The target is a YlbF family regulator from Eubacteriales.

Target sequence: MNPYDLAHQLAHALAQSDEYQQFQALKERINADENAKKMVDAYKKEQFKMQAAVLSGKPADPELMENLKRMGLVMQYNQDISAYLMAEYRMNQLMSDIFKILGDAVQIDLGFLENQEG

Starting minibinder sequence: QNLIERYRETFRSLLRIAGGSLELAAKAWAIAWDMVFYKIFEALADGDDDDDDDKDKEVDEIVDELFDLFQELAKIFREELRRRRRQ

Predicted complex (target, then binder):
């Protein structure tokens, strides 16, 4: 079996999965609710600021961390947002599991990773 | 912390799969961030039902250790970007 044909079949199965369908449905519901969309967008923007600081080699900004915790406490009371975040996590878990299956099956020489692990 | 060590091992597996592909490494990074932030969100939601102040300290500890892990991964990404610019 051609690996590329199997990869396309896997992509199709992922697009048909309950995890992906629920994630997309909740994403659409969030996007249709102006207040929920603003809260999720602000939360994702704060997460991106923290990611950018880390990638730039800067230390964590305690204010960003406090903002993320405060937004989380507020968002937990919105049922659609909580369900959306859970659906996103389940989708990410599925993708992580698939990547692990692939990585366990094929051991490619990754010189830069081996040096970093040492 | 068993949880933090499990995330660290998962990160290394994802980066191993990514190999030299910057696009796959970026996806591994995004997945790891989203999973970590959800666990923080989940811990905050559990704290509302509890008299125990130790959950605020637990969340802070998880955030600190995951931030250290992300600093380690960022170093790997920066080294890979530097390598690719030389090529």
């Amino acid at each position: 079996m051609n690996p590329y044909d199997l990869a396309h079949q896997l992509a199709h199965a992922l697009a048909q999965s309950d995890e992906y369908q629920q994630f997309q449905a909740l994403k659409e519901r969030i996007n249709a609710d102006e207040n929920a969309k603003k809260m999720v967008d602000a939360y994702k923007k704060e997460q991106f600021k923290m990611q950018a600081a880390v990638l730039s080699g800067k230390p964590a900004d305690p204010e960003l961390m406090e903002n993320l915790k405060r937004m989380g406490l507020v968002m937990q009371y919105n049922q659609d947002i909580s369900a959306y975040l859970m659906a996103e996590y389940r989708m990410n878990q599925l993708m992580s599991d698939i990547f692990k299956i692939l990585g366990d099956a094929v051991q490619i020489d990754l010189g830069f990773l081996e040096n970093q692990e040492g | 912390q068993n949880l933090i060590e499990r995330y660290r091992e998962t990160f290394r597996s994802l980066l191993r799969i990514a190999g030299g592909s910057l696009e796959l490494a970026a996806k591994a990074w995004a997945i790891a961030w989203d999973m970590v932030f959800y666990k923080i969100f989940e811990a905050l939601a559990d704290g509302d039902d509890d008299d125990d102040d130790d959950k605020d300290k637990e969340v802070d500890e998880i955030v600190d250790e995951l931030f250290d892990l992300f600093q380690e991964l960022a170093k790997i990404f920066r080294e890979e970007l530097r390598r690719r610019r030389r090529q």

Every structure and every change in binding described here comes from computation, not measurement.

Problem. The first candidate changes binder Asp34 to Ser in helix 2 and Glu79 to Met in helix 3. How does it compare with the starting design?

Solution. Predicted binding is about the same, so the starting design remains the incumbent. Asp34 sits near the like charge of target Glu88, whereas serine hydrogen-bonds to target Asn92. That exchange looks favorable, yet the pair brings no net gain. Position 79 makes no steady contact in either form.

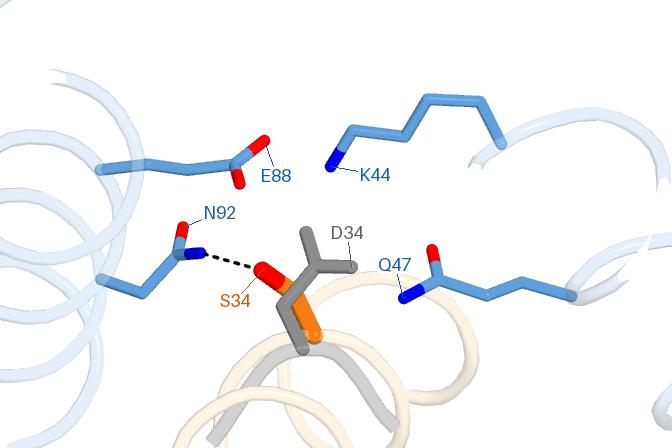
Asp34 to Ser, with the old side chain gray, the new one orange, and target Lys44, Gln47, Glu88 and Asn92 blue. In every panel, a dashed line is a polar contact in that particular model; the text goes by what most predictions agree on, which may be fewer bonds.

Problem. What follows from Trp33 to Thr and Leu44 to Asn in helix 2, with Arg83 to Ala in helix 3?

Solution. The modelled interaction gets much stronger, and all three mutations carry forward. Trp33 lay against target Met50, Gln51 and Val54, while threonine only grazes Gln51. Asn44 likewise loosens leucine's contact with target Lys69 and Leu73, and position 83 has no steady partner. Elsewhere, binder Trp29 gains packing with target Gln51, and binder Gln71 with target Ala60. Removing bulk may let the helices settle better, but no single mutation can be credited.

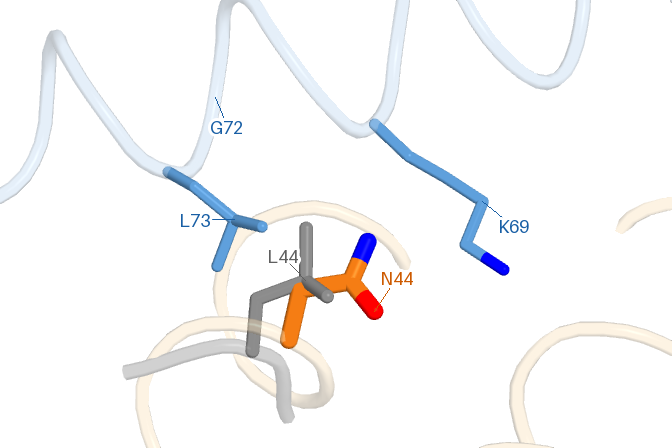
Leu44 to Asn beside target Lys69, Gly72 and Leu73.

Problem. How does the binder fare with Phe37 to Met and Asn44 to Gly, both in helix 2?

Solution. It scores far below the incumbent. Phe37 touches target Gln47, Met50, Gln51 and Leu68, and methionine keeps only the first two. Gly44 gives up a faint contact with target Lys69, and binder Trp29 loses its hold on target Gln51. A flexible chain may fill the ring's space poorly, and glycine may destabilize the helix.

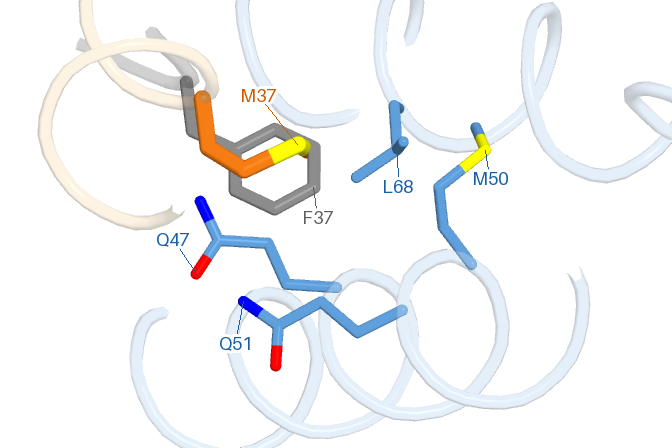
Phe37 to Met among target Gln47, Met50, Gln51 and Leu68.

Problem. What is the effect of Arg16 to Lys in helix 1 with Lys39 to Gln in helix 2?

Solution. Predicted binding is much weaker. Arg16 only brushed target Ile108, whereas lysine rests against target Leu110. Position 39 trades packing against target Tyr89 for a hydrogen bond to it. Neither change looks harmful locally, so the cost may lie farther away: binder Trp29 loses its hydrogen bond to target Gln51, and binder Gln71 and Arg78 leave target Ala60 and Gly57.

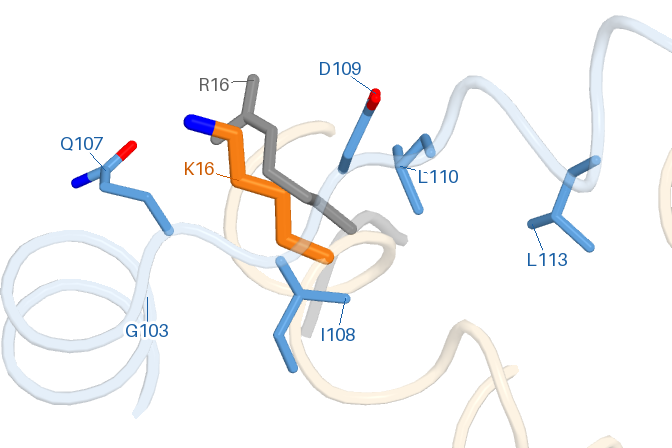
Arg16 to Lys near target Ile108, Leu110 and Leu113.

Problem. Where does a candidate with Lys39 to Ile in helix 2 and Gln71 to Met in helix 3 stand?

Solution. The modelled interface deteriorates sharply. Ile39 still meets target Tyr89. Gln71, however, hydrogen-bonded to the backbone of target Ala60, and methionine lies against target Val54 instead. Loops often leave backbone groups free for a polar partner, so losing that bond is a plausible cause, though Ile39 may share the blame.

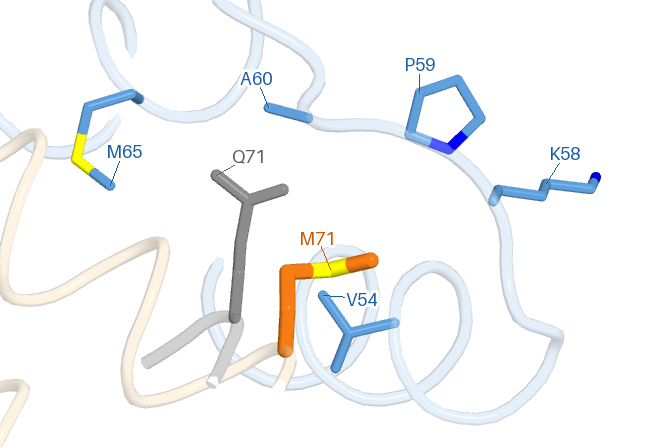
Gln71 to Met near target Val54, Pro59 and Ala60.

Problem. Helix 2 receives Phe37 to Tyr, Phe41 to Asp and Ala45 to Val. What happens?

Solution. The candidate scores far below the incumbent and cannot be placed reliably on the target, so its contacts are unknown. Phe41 had covered target Gly72, Met75, Gln76 and Leu85, with binder Ala45 also touching Gln76. Burying a charge on that largely nonpolar patch is probably costly, although the added bulk at positions 37 and 45 could also interfere.

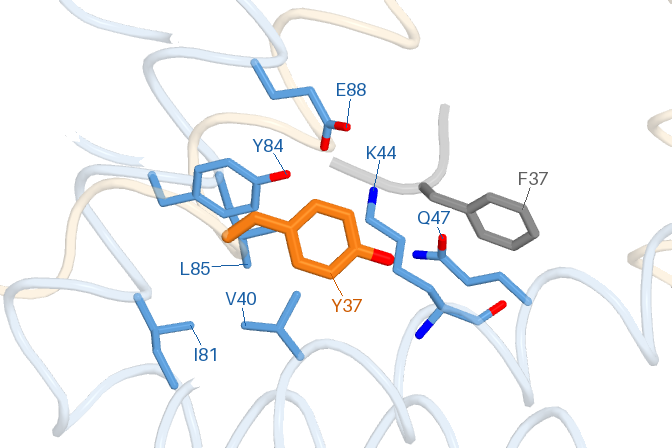
Phe37 to Tyr, laid onto the incumbent's pose, with target Lys44, Gln47, Tyr84 and Leu85.

Problem. What comes of Leu14 to Pro in helix 1, with Gln71 to Arg and Glu79 to Met in helix 3?

Solution. The combination is predicted to weaken binding. Pro14 keeps leucine's contact with target Phe99 and adds Ser96, while Met79 reaches target Leu113 and Gln116. But Arg71 loses the bond to target Ala60 and merely skims Val54, and binder Tyr7 loses its hydrogen bond to target Tyr89. These losses, or proline's tendency to distort helices, may outweigh the gains.

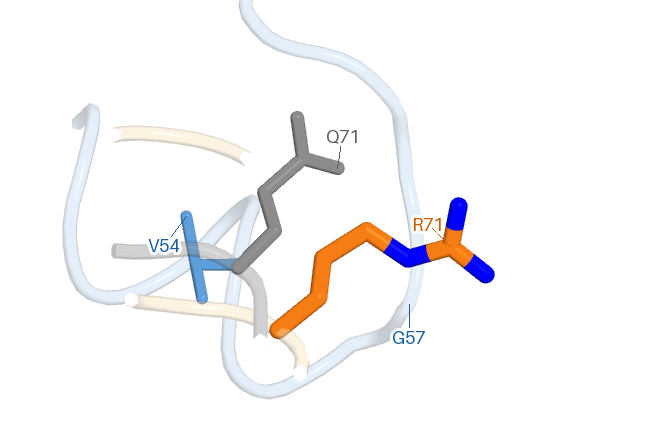
Gln71 to Arg, with the old binder laid onto the new pose, near target Val54 and Gly57.

Problem. How do Tyr7 to Lys in helix 1 and Phe77 to Glu in helix 3 affect the design?

Solution. Predicted binding is far weaker, and no trustworthy arrangement of the complex emerges. Tyr7 had hydrogen-bonded to target Tyr89, and Phe77 had leaned on target Leu55. Glutamate is a poor partner for leucine, and lysine may not reproduce tyrosine's geometry, so either could be responsible.

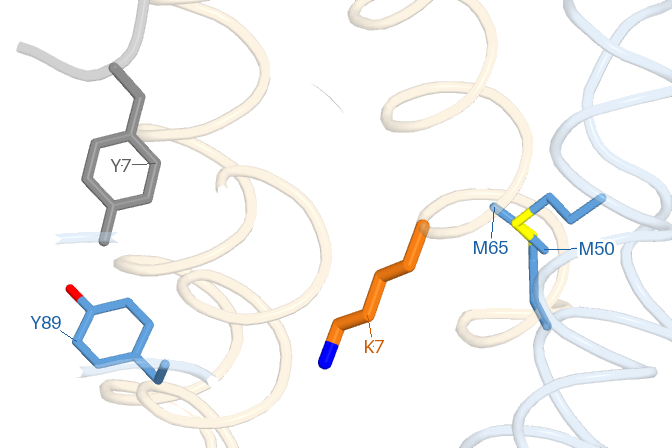
Tyr7 to Lys, laid onto the incumbent's pose, with target Met50, Met65 and Tyr89.

Problem. What about Phe70 to Tyr and Phe77 to Val, both in helix 3?

Solution. The modelled interaction gets much weaker, again with the binder's placement uncertain. Phe70 had nestled against target Met50, Gln51 and Val54, where a hydroxyl may not fit, and valine may be too short to reach target Leu55. Both candidates lacking Phe77 fare badly, which suggests that its ring matters, though neither isolates it.

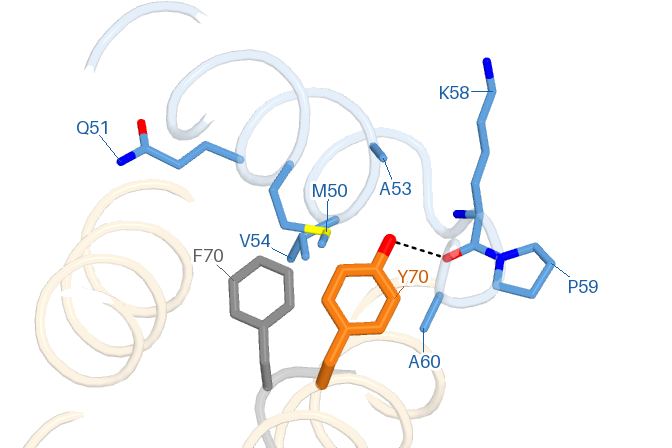
Phe70 to Tyr near target Met50, Gln51 and Val54.

Problem. A candidate carries Leu14 to Ala in helix 1 and Gly47 to Ala in helix 2. How does it compare?

Solution. It scores above the incumbent and replaces it. Ala14 still touches target Phe99, and position 47 has no steady contact before or after. Binder Thr10 and Met35 now reach target Ser96, and binder Ile40 meets target Met65. A smaller residue 14 may let helix 1 approach more closely, while alanine in place of glycine may steady helix 2.

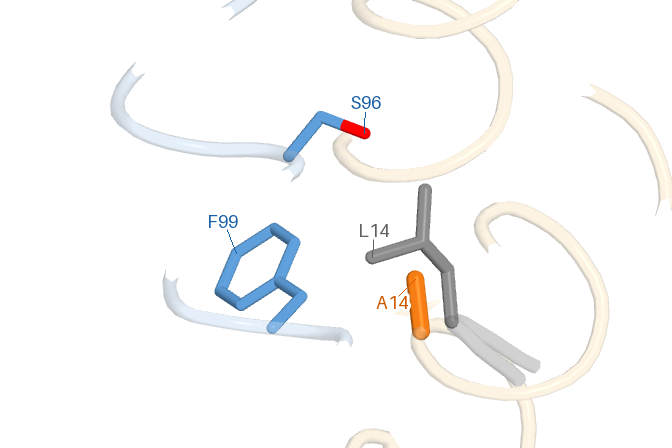
Leu14 to Ala beside target Ser96 and Phe99.

Problem. What results from Leu3 to Ile in helix 1 and Phe67 to Tyr in helix 3?

Solution. Predicted binding is essentially unchanged, and the incumbent stays. Position 3 has no steady partner either way. Phe67 touched target Met50, Ala60 and Met65, while tyrosine keeps only Met65. A new salt bridge between binder Arg6 and target Asp97 may offset the lost packing.

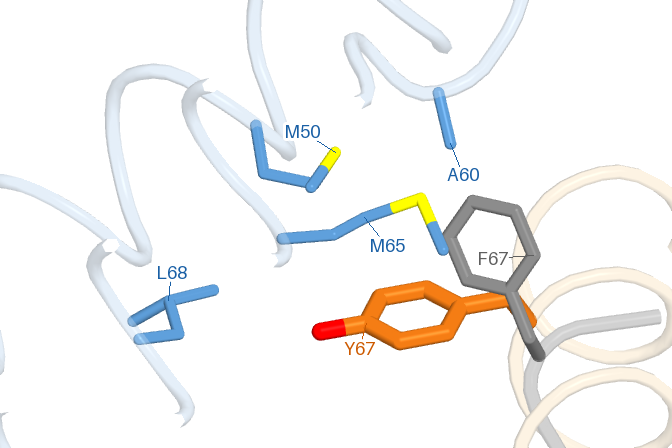
Phe67 to Tyr among target Met50, Ala60, Met65 and Leu68.

Problem. Phe67 to Tyr now comes with Glu80 to Tyr, also in helix 3. What is the outcome?

Solution. The modelled interface improves, and both mutations are kept. Tyr67 contacts target Met50 and Met65, though not Ala60. Glu80 had no steady partner, whereas tyrosine lies against target Phe112. The hydrogen bond to target Gln51 also passes from binder Trp29 to Thr33. Since Tyr67 brought no gain alongside Ile3, the new aromatic pairing is the likelier explanation, but it is not tested alone.

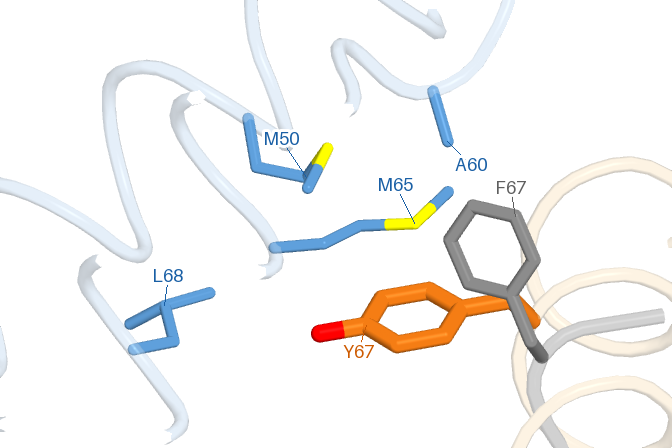
Phe67 to Tyr with target Met50, Ala60, Met65 and Leu68.

Problem. How does the design respond to Ile17 to Phe in helix 1 and Tyr38 to Phe in helix 2?

Solution. It scores about level with the incumbent, and neither mutation is kept. Position 17 still touches target Leu102 and Gly103, and position 38 still covers target Leu85, Met86 and Tyr89. The ring at 38 therefore seems to matter more than its hydroxyl.

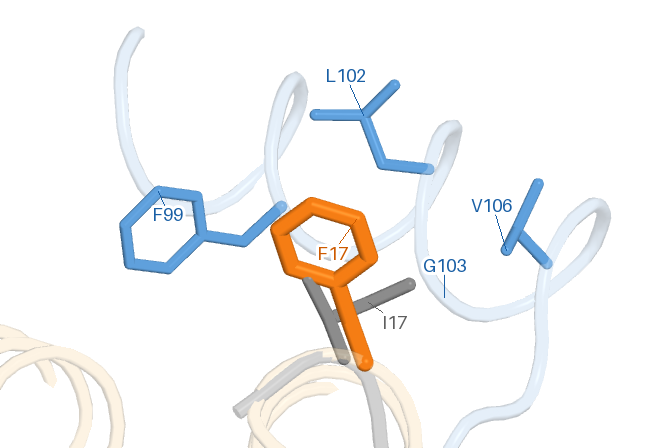
Ile17 to Phe near target Phe99, Leu102, Gly103 and Val106.

Problem. And if Ile17 to Phe is paired with Ala45 to Ile in helix 2?

Solution. The modelled interaction holds steady, leaving the incumbent in place. Phe17 keeps the same partners, and Ile45 meets target Gln76 as alanine did, so both sites appear to tolerate bulk. Binder Tyr80 loses target Phe112 without a net penalty, a reason not to treat that contact as essential.

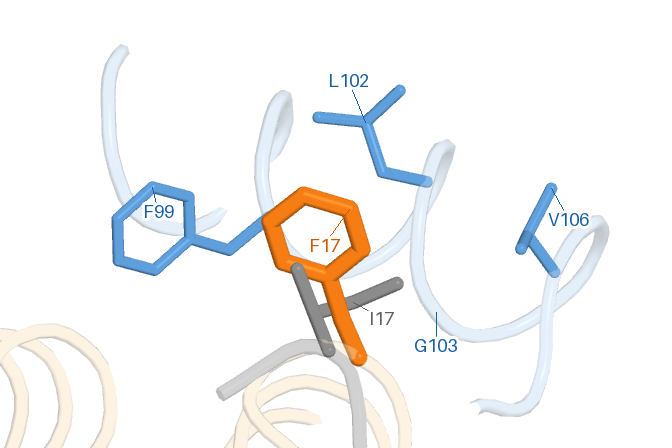
Ile17 to Phe beside target Phe99, Leu102, Gly103 and Val106.

Problem. Each helix takes one mutation: Leu15 to Asn, Thr33 to Asp and Tyr67 to Trp. What follows?

Solution. Together they are predicted to weaken binding greatly. Asn15 sits more firmly against target Leu113 than leucine did, and Trp67 adds target Leu68, but Asp33 loses threonine's hydrogen bond to target Gln51. Binder Glu9 also ends up near the like charge of target Asp104, and binder Arg16 and Ile17 lose target Leu113 and Gly103. A poorly paired charge at 33, or a shift forced by tryptophan, could explain the drop.

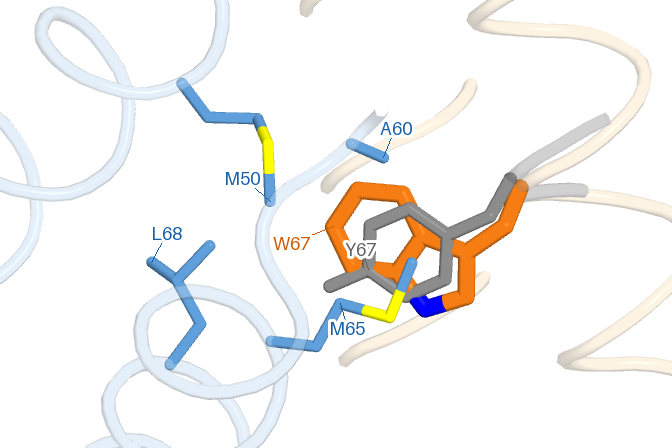
Tyr67 to Trp among target Met50, Ala60, Met65 and Leu68.

Problem. What do Gly19 to Ala, in the loop after helix 1, and Phe37 to Ile in helix 2 do?

Solution. The modelled interface deteriorates greatly. Ala19 gains contacts with target Ile108 and Leu110 that glycine lacked, but Ile37 keeps only target Gln47, losing Met50, Gln51 and Leu68. The short, branched chain probably cannot span the ring's site, though the loop may also need glycine's flexibility.

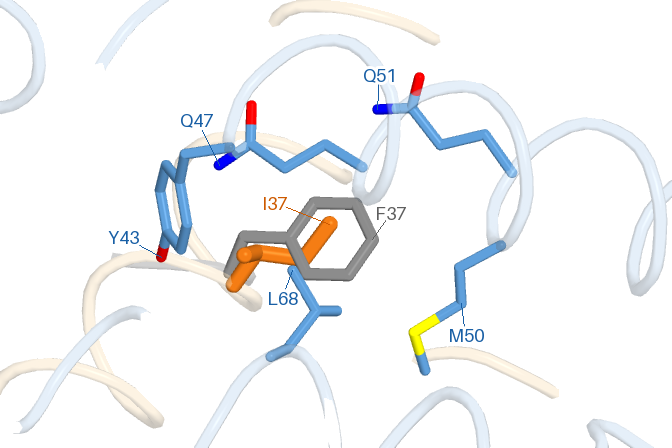
Phe37 to Ile near target Gln47, Met50, Gln51 and Leu68.

The best design is the incumbent formed by adding Phe67 to Tyr and Glu80 to Tyr. It also carries Leu14 to Ala, Trp33 to Thr, Leu44 to Asn, Gly47 to Ala and Arg83 to Ala. Its predicted binding is far stronger than the starting design's, and its interface is modelled with confidence.

Final sequence: QNLIERYRETFRSALRIAGGSLELAAKAWAIATDMVFYKIFEANADADDDDDDDKDKEVDEIVDELYDLFQELAKIFREYLRARRRQ

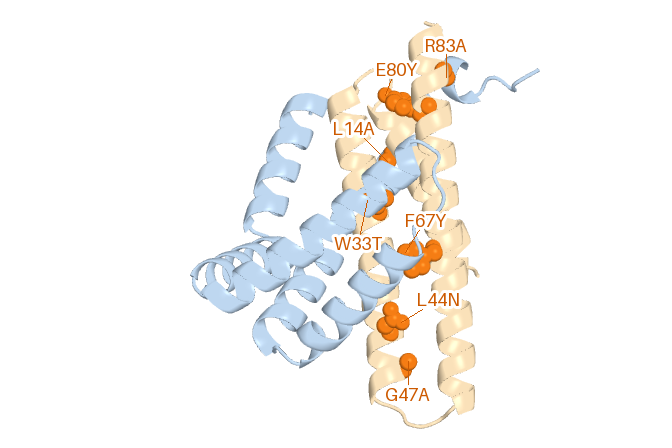
The final complex, with the target pale blue, the binder pale orange and the side chains that differ from the start as orange spheres.

The predictions favor an aromatic core on binder helices 2 and 3: Phe37 against target Gln47, Met50, Gln51 and Leu68, a ring at 38 and Phe41 around target Leu85, Phe70 against target Val54, and Phe77 against target Leu55. Around it they favor neutral hydrogen-bonding groups, with Tyr7 facing target Tyr89, Thr33 facing target Gln51, and Gln71 beside the target's Pro59 loop. Alanine at 14 and 47 and tyrosine at 80, next to target Phe112, accompany gains, while positions 17 and 45 accept larger nonpolar residues without benefit.

They disfavor replacing Phe37, Lys39, Gln71 or Phe77, putting acidic residues at 33, 41 or 77, and introducing proline or glycine into the helices, although each warning rests on mutations made in combination. Added contacts alone do not ensure stronger predicted binding, and smaller side chains around an intact aromatic core can suit this target better than larger ones.